Client: What surface of the target, a thioredoxin domain-containing protein, does my nanobody cover?

The target sequence is: MSGTTTVARKRTTRKTLLEPTSRETAEKYQAPRLEIPVTAERDHIEGPVNASLTLVEYGDYQCPYCGAAYPEVKKVQKELGSELRFVFRNFPLTNMHEHAMNAAETAEAASTQGKFWPMHDFLYEHQAALGDPSVALGYAKKLGLDTQRFEREIAQHMYQKRIKDDFMGGVRSGVNGTPTFYVNGVRHDEDAVAKALIEALNHTK

The starting nanobody is: QVQLQESGGGLVQPGGSLRLSCAASGSLEDMALVGWYRQPPGKQREWVATILHDGFTIYADSVKGRFAISRDNAKNTVYLQMNDLKPEDTAVYYCNAMLDRDSSWGQGTQVTVSS

Predicted starting complex, target first:
Amino acid sequence: MSGTTTVARKRTTRKTLLEPTSRETAEKYQAPRLEIPVTAERDHIEGPVNASLTLVEYGDYQCPYCGAAYPEVKKVQKELGSELRFVFRNFPLTNMHEHAMNAAETAEAASTQGKFWPMHDFLYEHQAALGDPSVALGYAKKLGLDTQRFEREIAQHMYQKRIKDDFMGGVRSGVNGTPTFYVNGVRHDEDAVAKALIEALNHTK
Amino acid sequence: QVQLQESGGGLVQPGGSLRLSCAASGSLEDMALVGWYRQPPGKQREWVATILHDGFTIYADSVKGRFAISRDNAKNTVYLQMNDLKPEDTAVYYCNAMLDRDSSWGQGTQVTVSS
């Protein structure tokens, strides 16, 4: 099921948008489960691959709500330490966010040179600069990337299939907006704030 | 804030066809995607089909080849053509439109496939 997640406490004032509206349907409602399993072979994982807690984000680098969730995820990672693995998957909303696909391609190009997470962090920390490719290129140089390869791969859209596969997997999993979080495989329909995420992670352990 | 209304459900024999409509109060051009979901009796709501902003379509394996999603931007309506219906297709069918952060749900339309 695709609907909306995490900010549900505030979003319950929008019940017709996020939740079933009949009492019977509401009583049987269960949050969607992640359809695409986490694997070390495919996923960008931050933290121990075998951590007991898993947080998956479907996100868009240009989305201001994903930008607001970014520091909250960092708080979750700091609090839970080695108990948590964090997984980021692409969900660019290209009809609304002109630079979202390019930003996703930028992170993936850095990934194949071993620098996904530094570039991921940089893109969220500098969302205002997403329309200027020289900014990400300058950071790629700082990271020691082969910048000719980096630029060529982005220009050739080498990672668009992977990014579209992430997007379609998110649709199948019930992604209902960005960011959408899955806590131990279950879509998080509460607020995307650190306290709520930590509580959900610990309760589904 | 988009309002959605499903219609076209009903009772049909196995092998029959129905066409569901999802009328939106806003422009389909503003929606990242529109999807159909269904909730079979006693089961969780499950994804059926999605049409993206650019017209690309995606289907659940259980309906691929039998169902077709389409849209008419002039009427702000998304359709689900359901062919070769089976008893396991019996469910309340919901449409969902996703914007940027949140999505809108309709109230649902009942489809019953029985011999």

Consultant: It covers a target helix bearing Phe167, Met168, Val171 and Arg172, plus loops around Phe91, Met96 and Asn176. Numbering is sequential along each chain, not an antibody scheme. All structures and binding outcomes here are computed rather than measured. Each trial swaps binder residues in the baseline, the best design so far.

Client: What happens with Leu33 to Lys, in CDR1?

Consultant: The design is less likely to bind, by the model. Leu33 rests against target Phe167, and lysine yields no reliable pose. A charge probably suits that aromatic surface poorly.

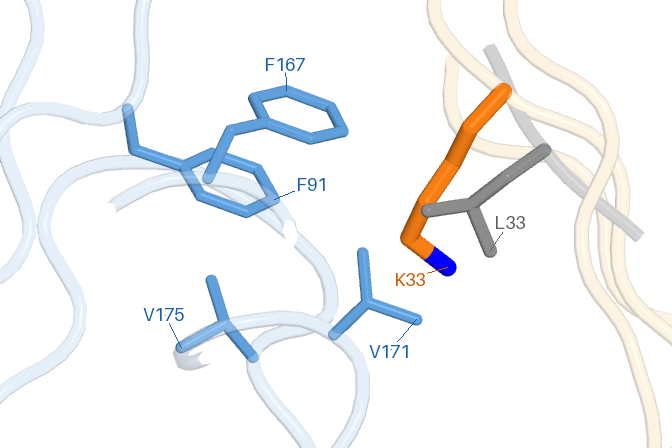
Leu33 to Lys, with the old side chain gray, the new one orange, and target Phe91, Phe167, Val171 and Val175 blue. In every panel, a dashed line is a polar contact in that particular model; the text counts only contacts that most of the models share.

Client: And Ala32 to Asn in CDR1, with Leu99 to Phe in CDR3?

Consultant: The model makes binding less likely. Ala32 only grazes target Leu93 and Asn95, and Leu99 grazes target Leu93 and Met96. The variant has no trustworthy placement, and neither swap can be blamed alone.

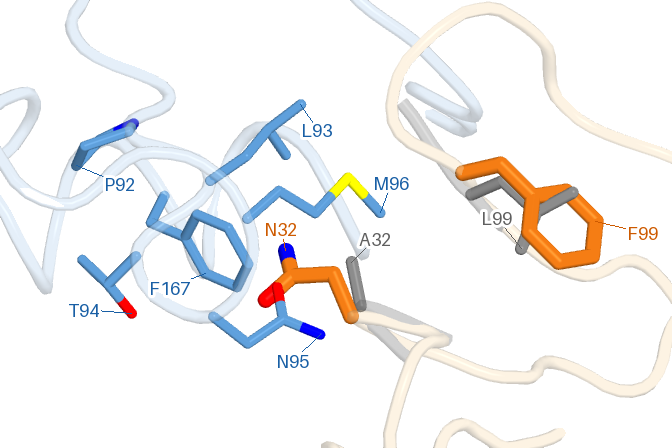
Ala32 to Asn and Leu99 to Phe, near target Leu93, Asn95 and Met96.

Client: What about Leu33 to Ile?

Consultant: Binding is predicted to be less likely. Isoleucine is also hydrophobic, yet the pose becomes uncertain. Its branch nearer the backbone may spoil the fit leucine has against target Phe167.

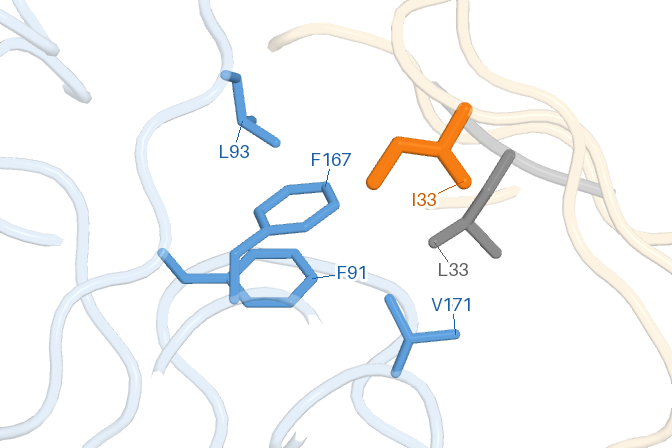
Leu33 to Ile, beside target Phe167 and Val171.

Client: Ile58 to Trp in CDR2, with Met98 to Tyr in CDR3?

Consultant: Less likely to bind, by the model. Ile58 meets target Met168, while Met98 lies against target Phe91, Asn176 and Gly177. Either new ring might crowd its site, but no dependable structure shows which.

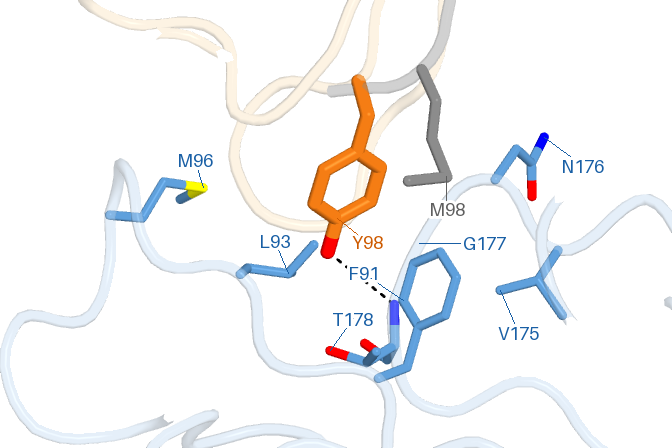
Met98 to Tyr, among target Phe91, Asn176 and Gly177.

Client: How does Leu52 to Phe, in CDR2, fare?

Consultant: The modelled chance of binding falls. Leu52 shares target Phe167 with binder Leu33, and phenylalanine leaves the complex unresolved. There may be too little room for a ring.

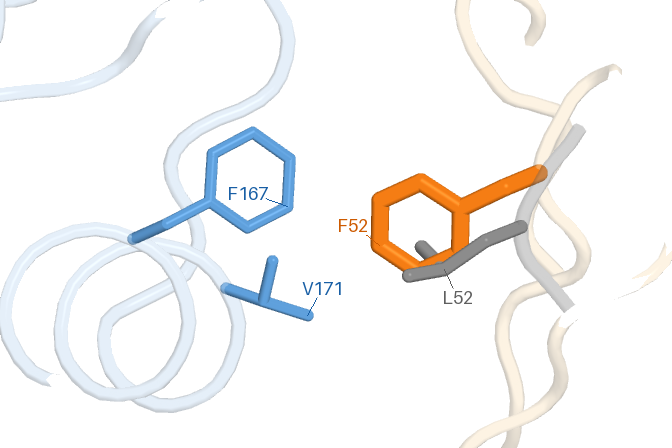
Leu52 to Phe, with target Phe167 and Val171.

Client: And Leu99 to Arg?

Consultant: This design is more likely to bind, by the model, and becomes the baseline. Where leucine only brushes the target, Arg99 presses against its Met96, plausibly using the side chain's long hydrocarbon stem. The binder also shifts, bringing its Leu33 onto target Val171, so part of the gain may be indirect.

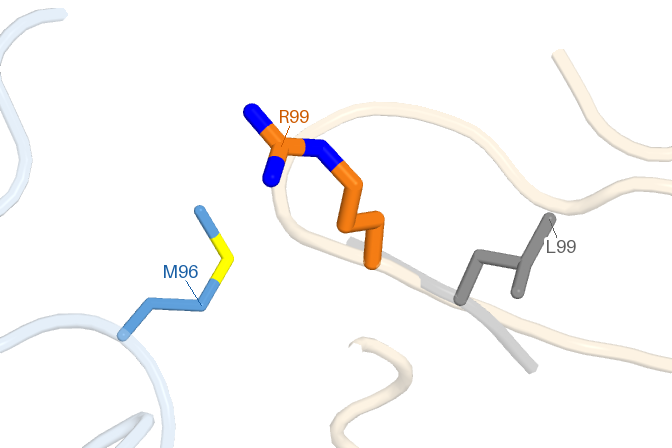
Leu99 to Arg, beside target Met96.

Client: What of Met98 to Leu with Asp100 to His, both in CDR3?

Consultant: The prediction is that binding becomes less likely. Met98 touches target Asn176 and Gly177, while Asp100 touches target Met96 and makes a backbone-to-backbone hydrogen bond with target Thr178. The variant cannot be placed reliably, and either swap might disturb this anchorage.

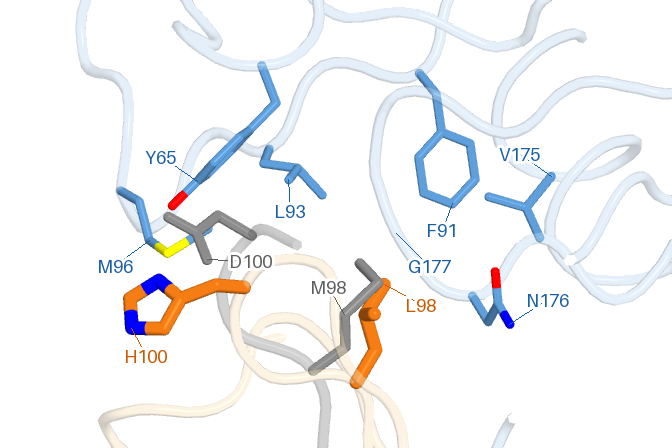
Met98 to Leu and Asp100 to His, near target Met96, Asn176 and Gly177.

Client: Leu33 to His?

Consultant: Far less likely to bind, by the model. Leu33 now spans target Phe167 and Val171, and histidine gives no credible pose. A polar ring probably matches this patch in neither shape nor chemistry.

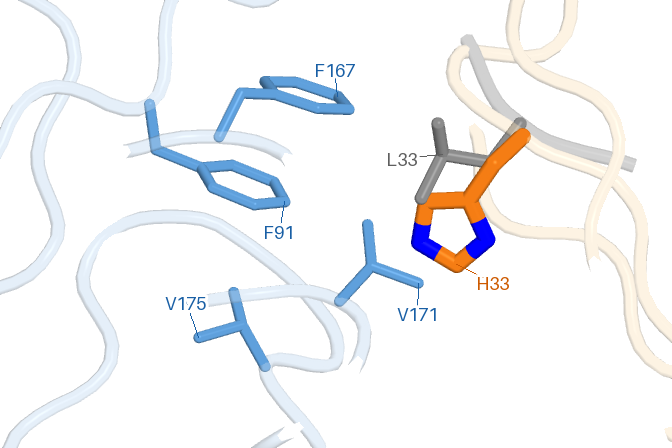
Leu33 to His, facing target Phe167 and Val171.

Client: Tyr59 to Met in CDR2, with Arg101 to Ser in CDR3?

Consultant: Together they lower the predicted likelihood of binding. Tyr59 skims target Arg172, and Arg101 leans on target Tyr65. Serine may be too short to reach that ring, but the new pose is uncertain and the swaps are not separated.

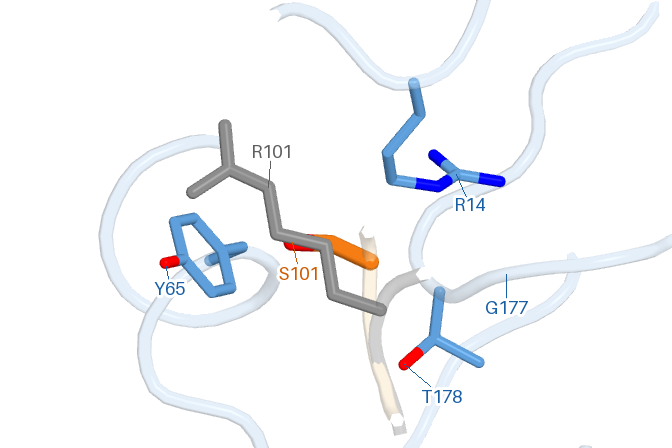
Arg101 to Ser, near target Arg14 and Tyr65.

Client: And Arg101 to Glu with its CDR3 neighbour, Asp102 to Asn?

Consultant: The model again rates binding less likely. One swap reverses the charge beside target Tyr65, and the other neutralizes a residue that hardly reaches target Asn176. Without a firm pose, the cause stays open.

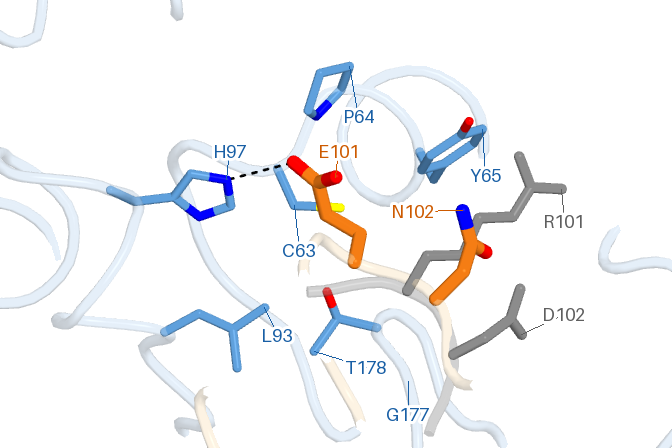
Arg101 to Glu and Asp102 to Asn, with target Tyr65, Gly177 and Thr178.

Client: What does Met31 to Gly do in CDR1?

Consultant: It makes binding far less likely in the model. Met31 scarcely touches target Asn95 and the variant has no clear placement, so contacts do not explain the drop. Glycine might loosen the loop.

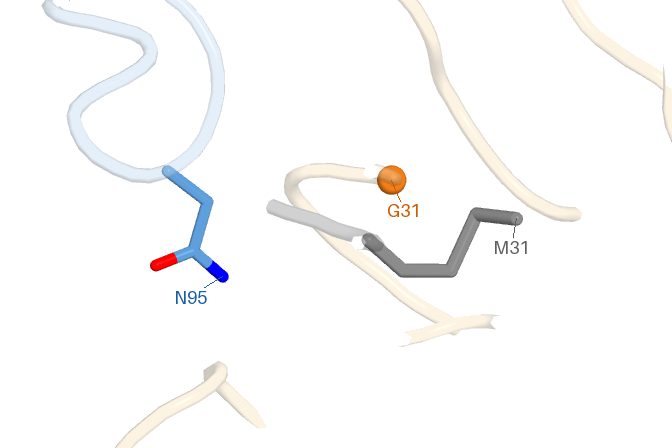
Met31 to Gly, beside target Asn95.

Client: Met98 to Phe?

Consultant: Less likely to bind, by the model. The ring keeps methionine's contacts with target Asn176 and Gly177 and adds Leu93, but the binder moves. Its Leu33 leaves target Val171, and its Asp100 loses target Met96 and the backbone bond to Thr178. Those losses probably outweigh the local gain.

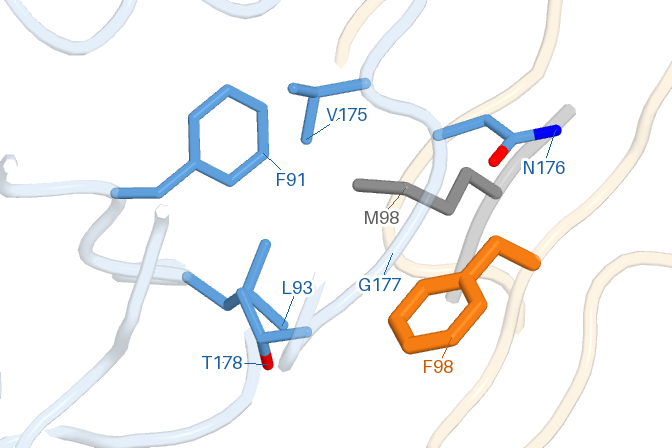
Met98 to Phe, among target Leu93, Asn176 and Gly177.

Client: How about Ala32 to Leu?

Consultant: The computed likelihood of binding drops sharply. Alanine sits just within reach of target Leu93 and Asn95, and leucine gives no reliable complex. Light contact need not mean spare room.

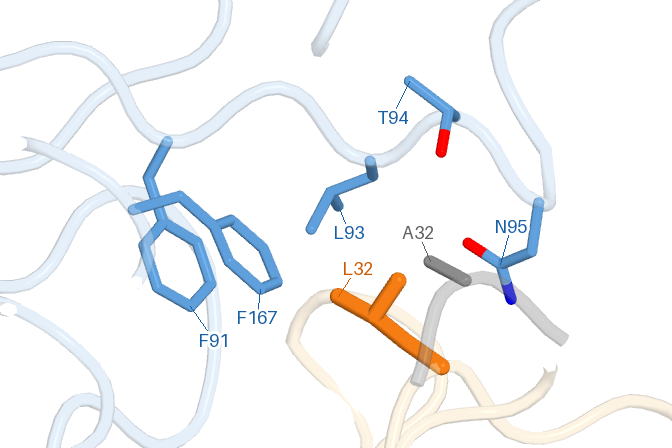
Ala32 to Leu, near target Leu93 and Asn95.

Client: And Asp100 to Glu?

Consultant: Far more likely to bind, by the model, so Glu100 joins Arg99 in the baseline. It retains target Met96 and the Thr178 backbone bond, adds target Cys63, Tyr65, Leu93 and His97, and hydrogen-bonds to that histidine. The charge is unchanged, so the extra methylene's reach is the likely reason. Binder Met98 also gains target Leu93, and binder Ser103 gains target Asn176.

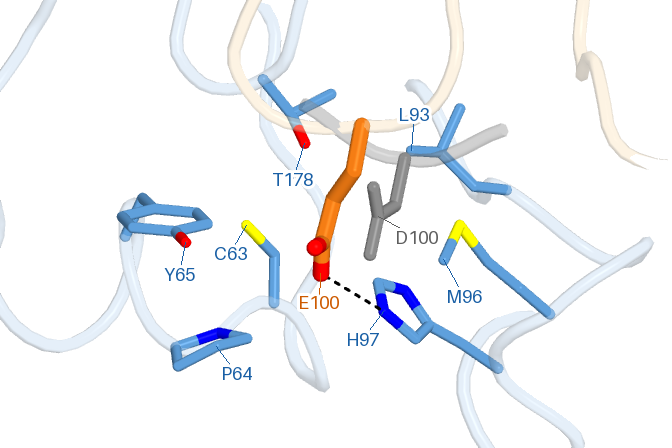
Asp100 to Glu, among target Cys63, Tyr65, Met96, His97 and Thr178.

Client: What about Met98 to Trp?

Consultant: By the model, binding is far less likely. Like methionine, tryptophan touches target Phe91, Leu93, Asn176 and Gly177. A backbone hydrogen bond to target Asn95 passes from binder Asp30 to Met31, and binder Ser103 loses target Asn176. These modest changes do not explain so large a fall.

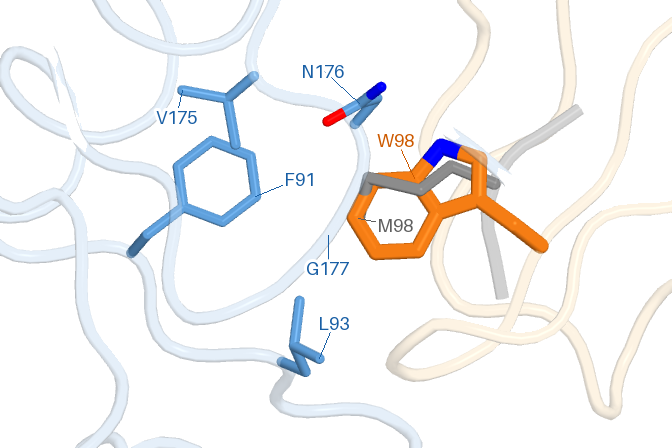
Met98 to Trp, with target Phe91, Leu93, Asn176 and Gly177.

Client: How does Asp102 to Pro, in CDR3, fare?

Consultant: The model finds this design far less likely to bind. In the baseline, Asp102 rests against target Arg14, whereas proline keeps no lasting contact with the target and the binder shifts. The swap removes a negative charge beside that arginine, and proline's rigid ring may also bend the loop that carries binder Glu100.

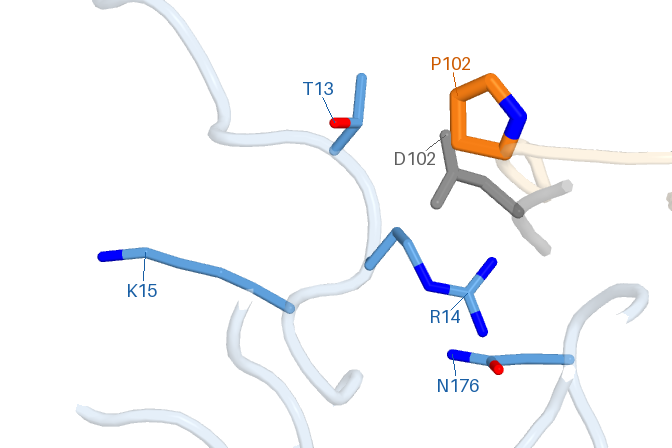
Asp102 to Pro, near target Thr13, Arg14, Lys15 and Asn176.

Client: And Leu52 to Val together with Met98 to Trp?

Consultant: The design is more likely to bind, by the model, and both swaps are kept. Val52 still meets target Phe167, while Trp98 adds target Val175 to methionine's contacts. Binder Arg99 gains a backbone hydrogen bond to target Asn95, though binder Ser103 loses target Asn176 and binder Lys64 nears the like-charged target Arg172. Since tryptophan alone fares badly, the smaller valine may let the interface accommodate it. Valine alone is untested.

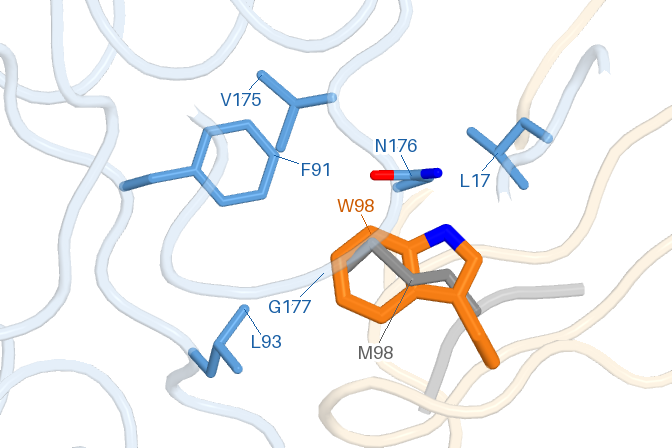
Met98 to Trp, with target Phe91, Leu93, Val175 and Asn176.

Client: Which design is best overall?

Consultant: The one combining Leu52 to Val, Met98 to Trp, Leu99 to Arg and Asp100 to Glu. By the model it is far more likely to bind than the start, and its interface is confidently predicted.

Its sequence is: QVQLQESGGGLVQPGGSLRLSCAASGSLEDMALVGWYRQPPGKQREWVATIVHDGFTIYADSVKGRFAISRDNAKNTVYLQMNDLKPEDTAVYYCNAWRERDSSWGQGTQVTVSS

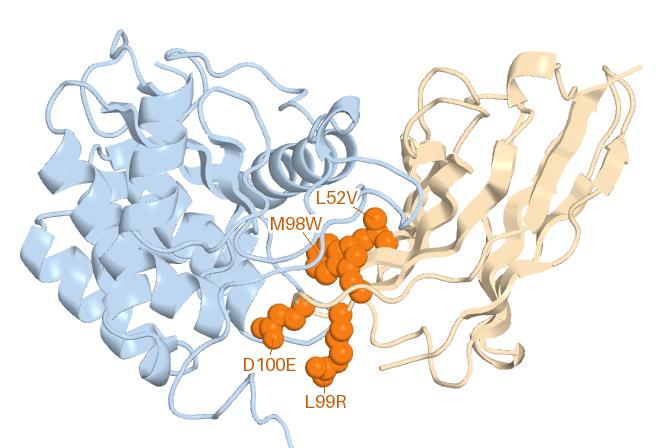
The whole final complex, with the target pale blue, the binder pale orange, and side chains differing from the start as orange spheres.

Client: So what does this target want from a binder?

Consultant: The predictions favor a CDR3 that reaches into the target's loops. Above all, that means glutamate at binder position 100, long enough to bond with target His97 while its backbone holds Thr178. Binder Arg99 and Arg101 lay long side chains against target Met96 and Tyr65.

On the target helix, they favor hydrophobic cover for Phe167, Met168 and Val171, supplied by binder Leu33, Val52, Phe56 and Ile58, with binder Asp61 forming a salt bridge to target Arg172. Binder position 98 suits methionine, or tryptophan when paired with Val52.

In the binder, they argue against lysine, isoleucine or histidine at 33, added bulk at 32 or 52, an aromatic swap at 98 on its own, glycine at 31 and proline at 102.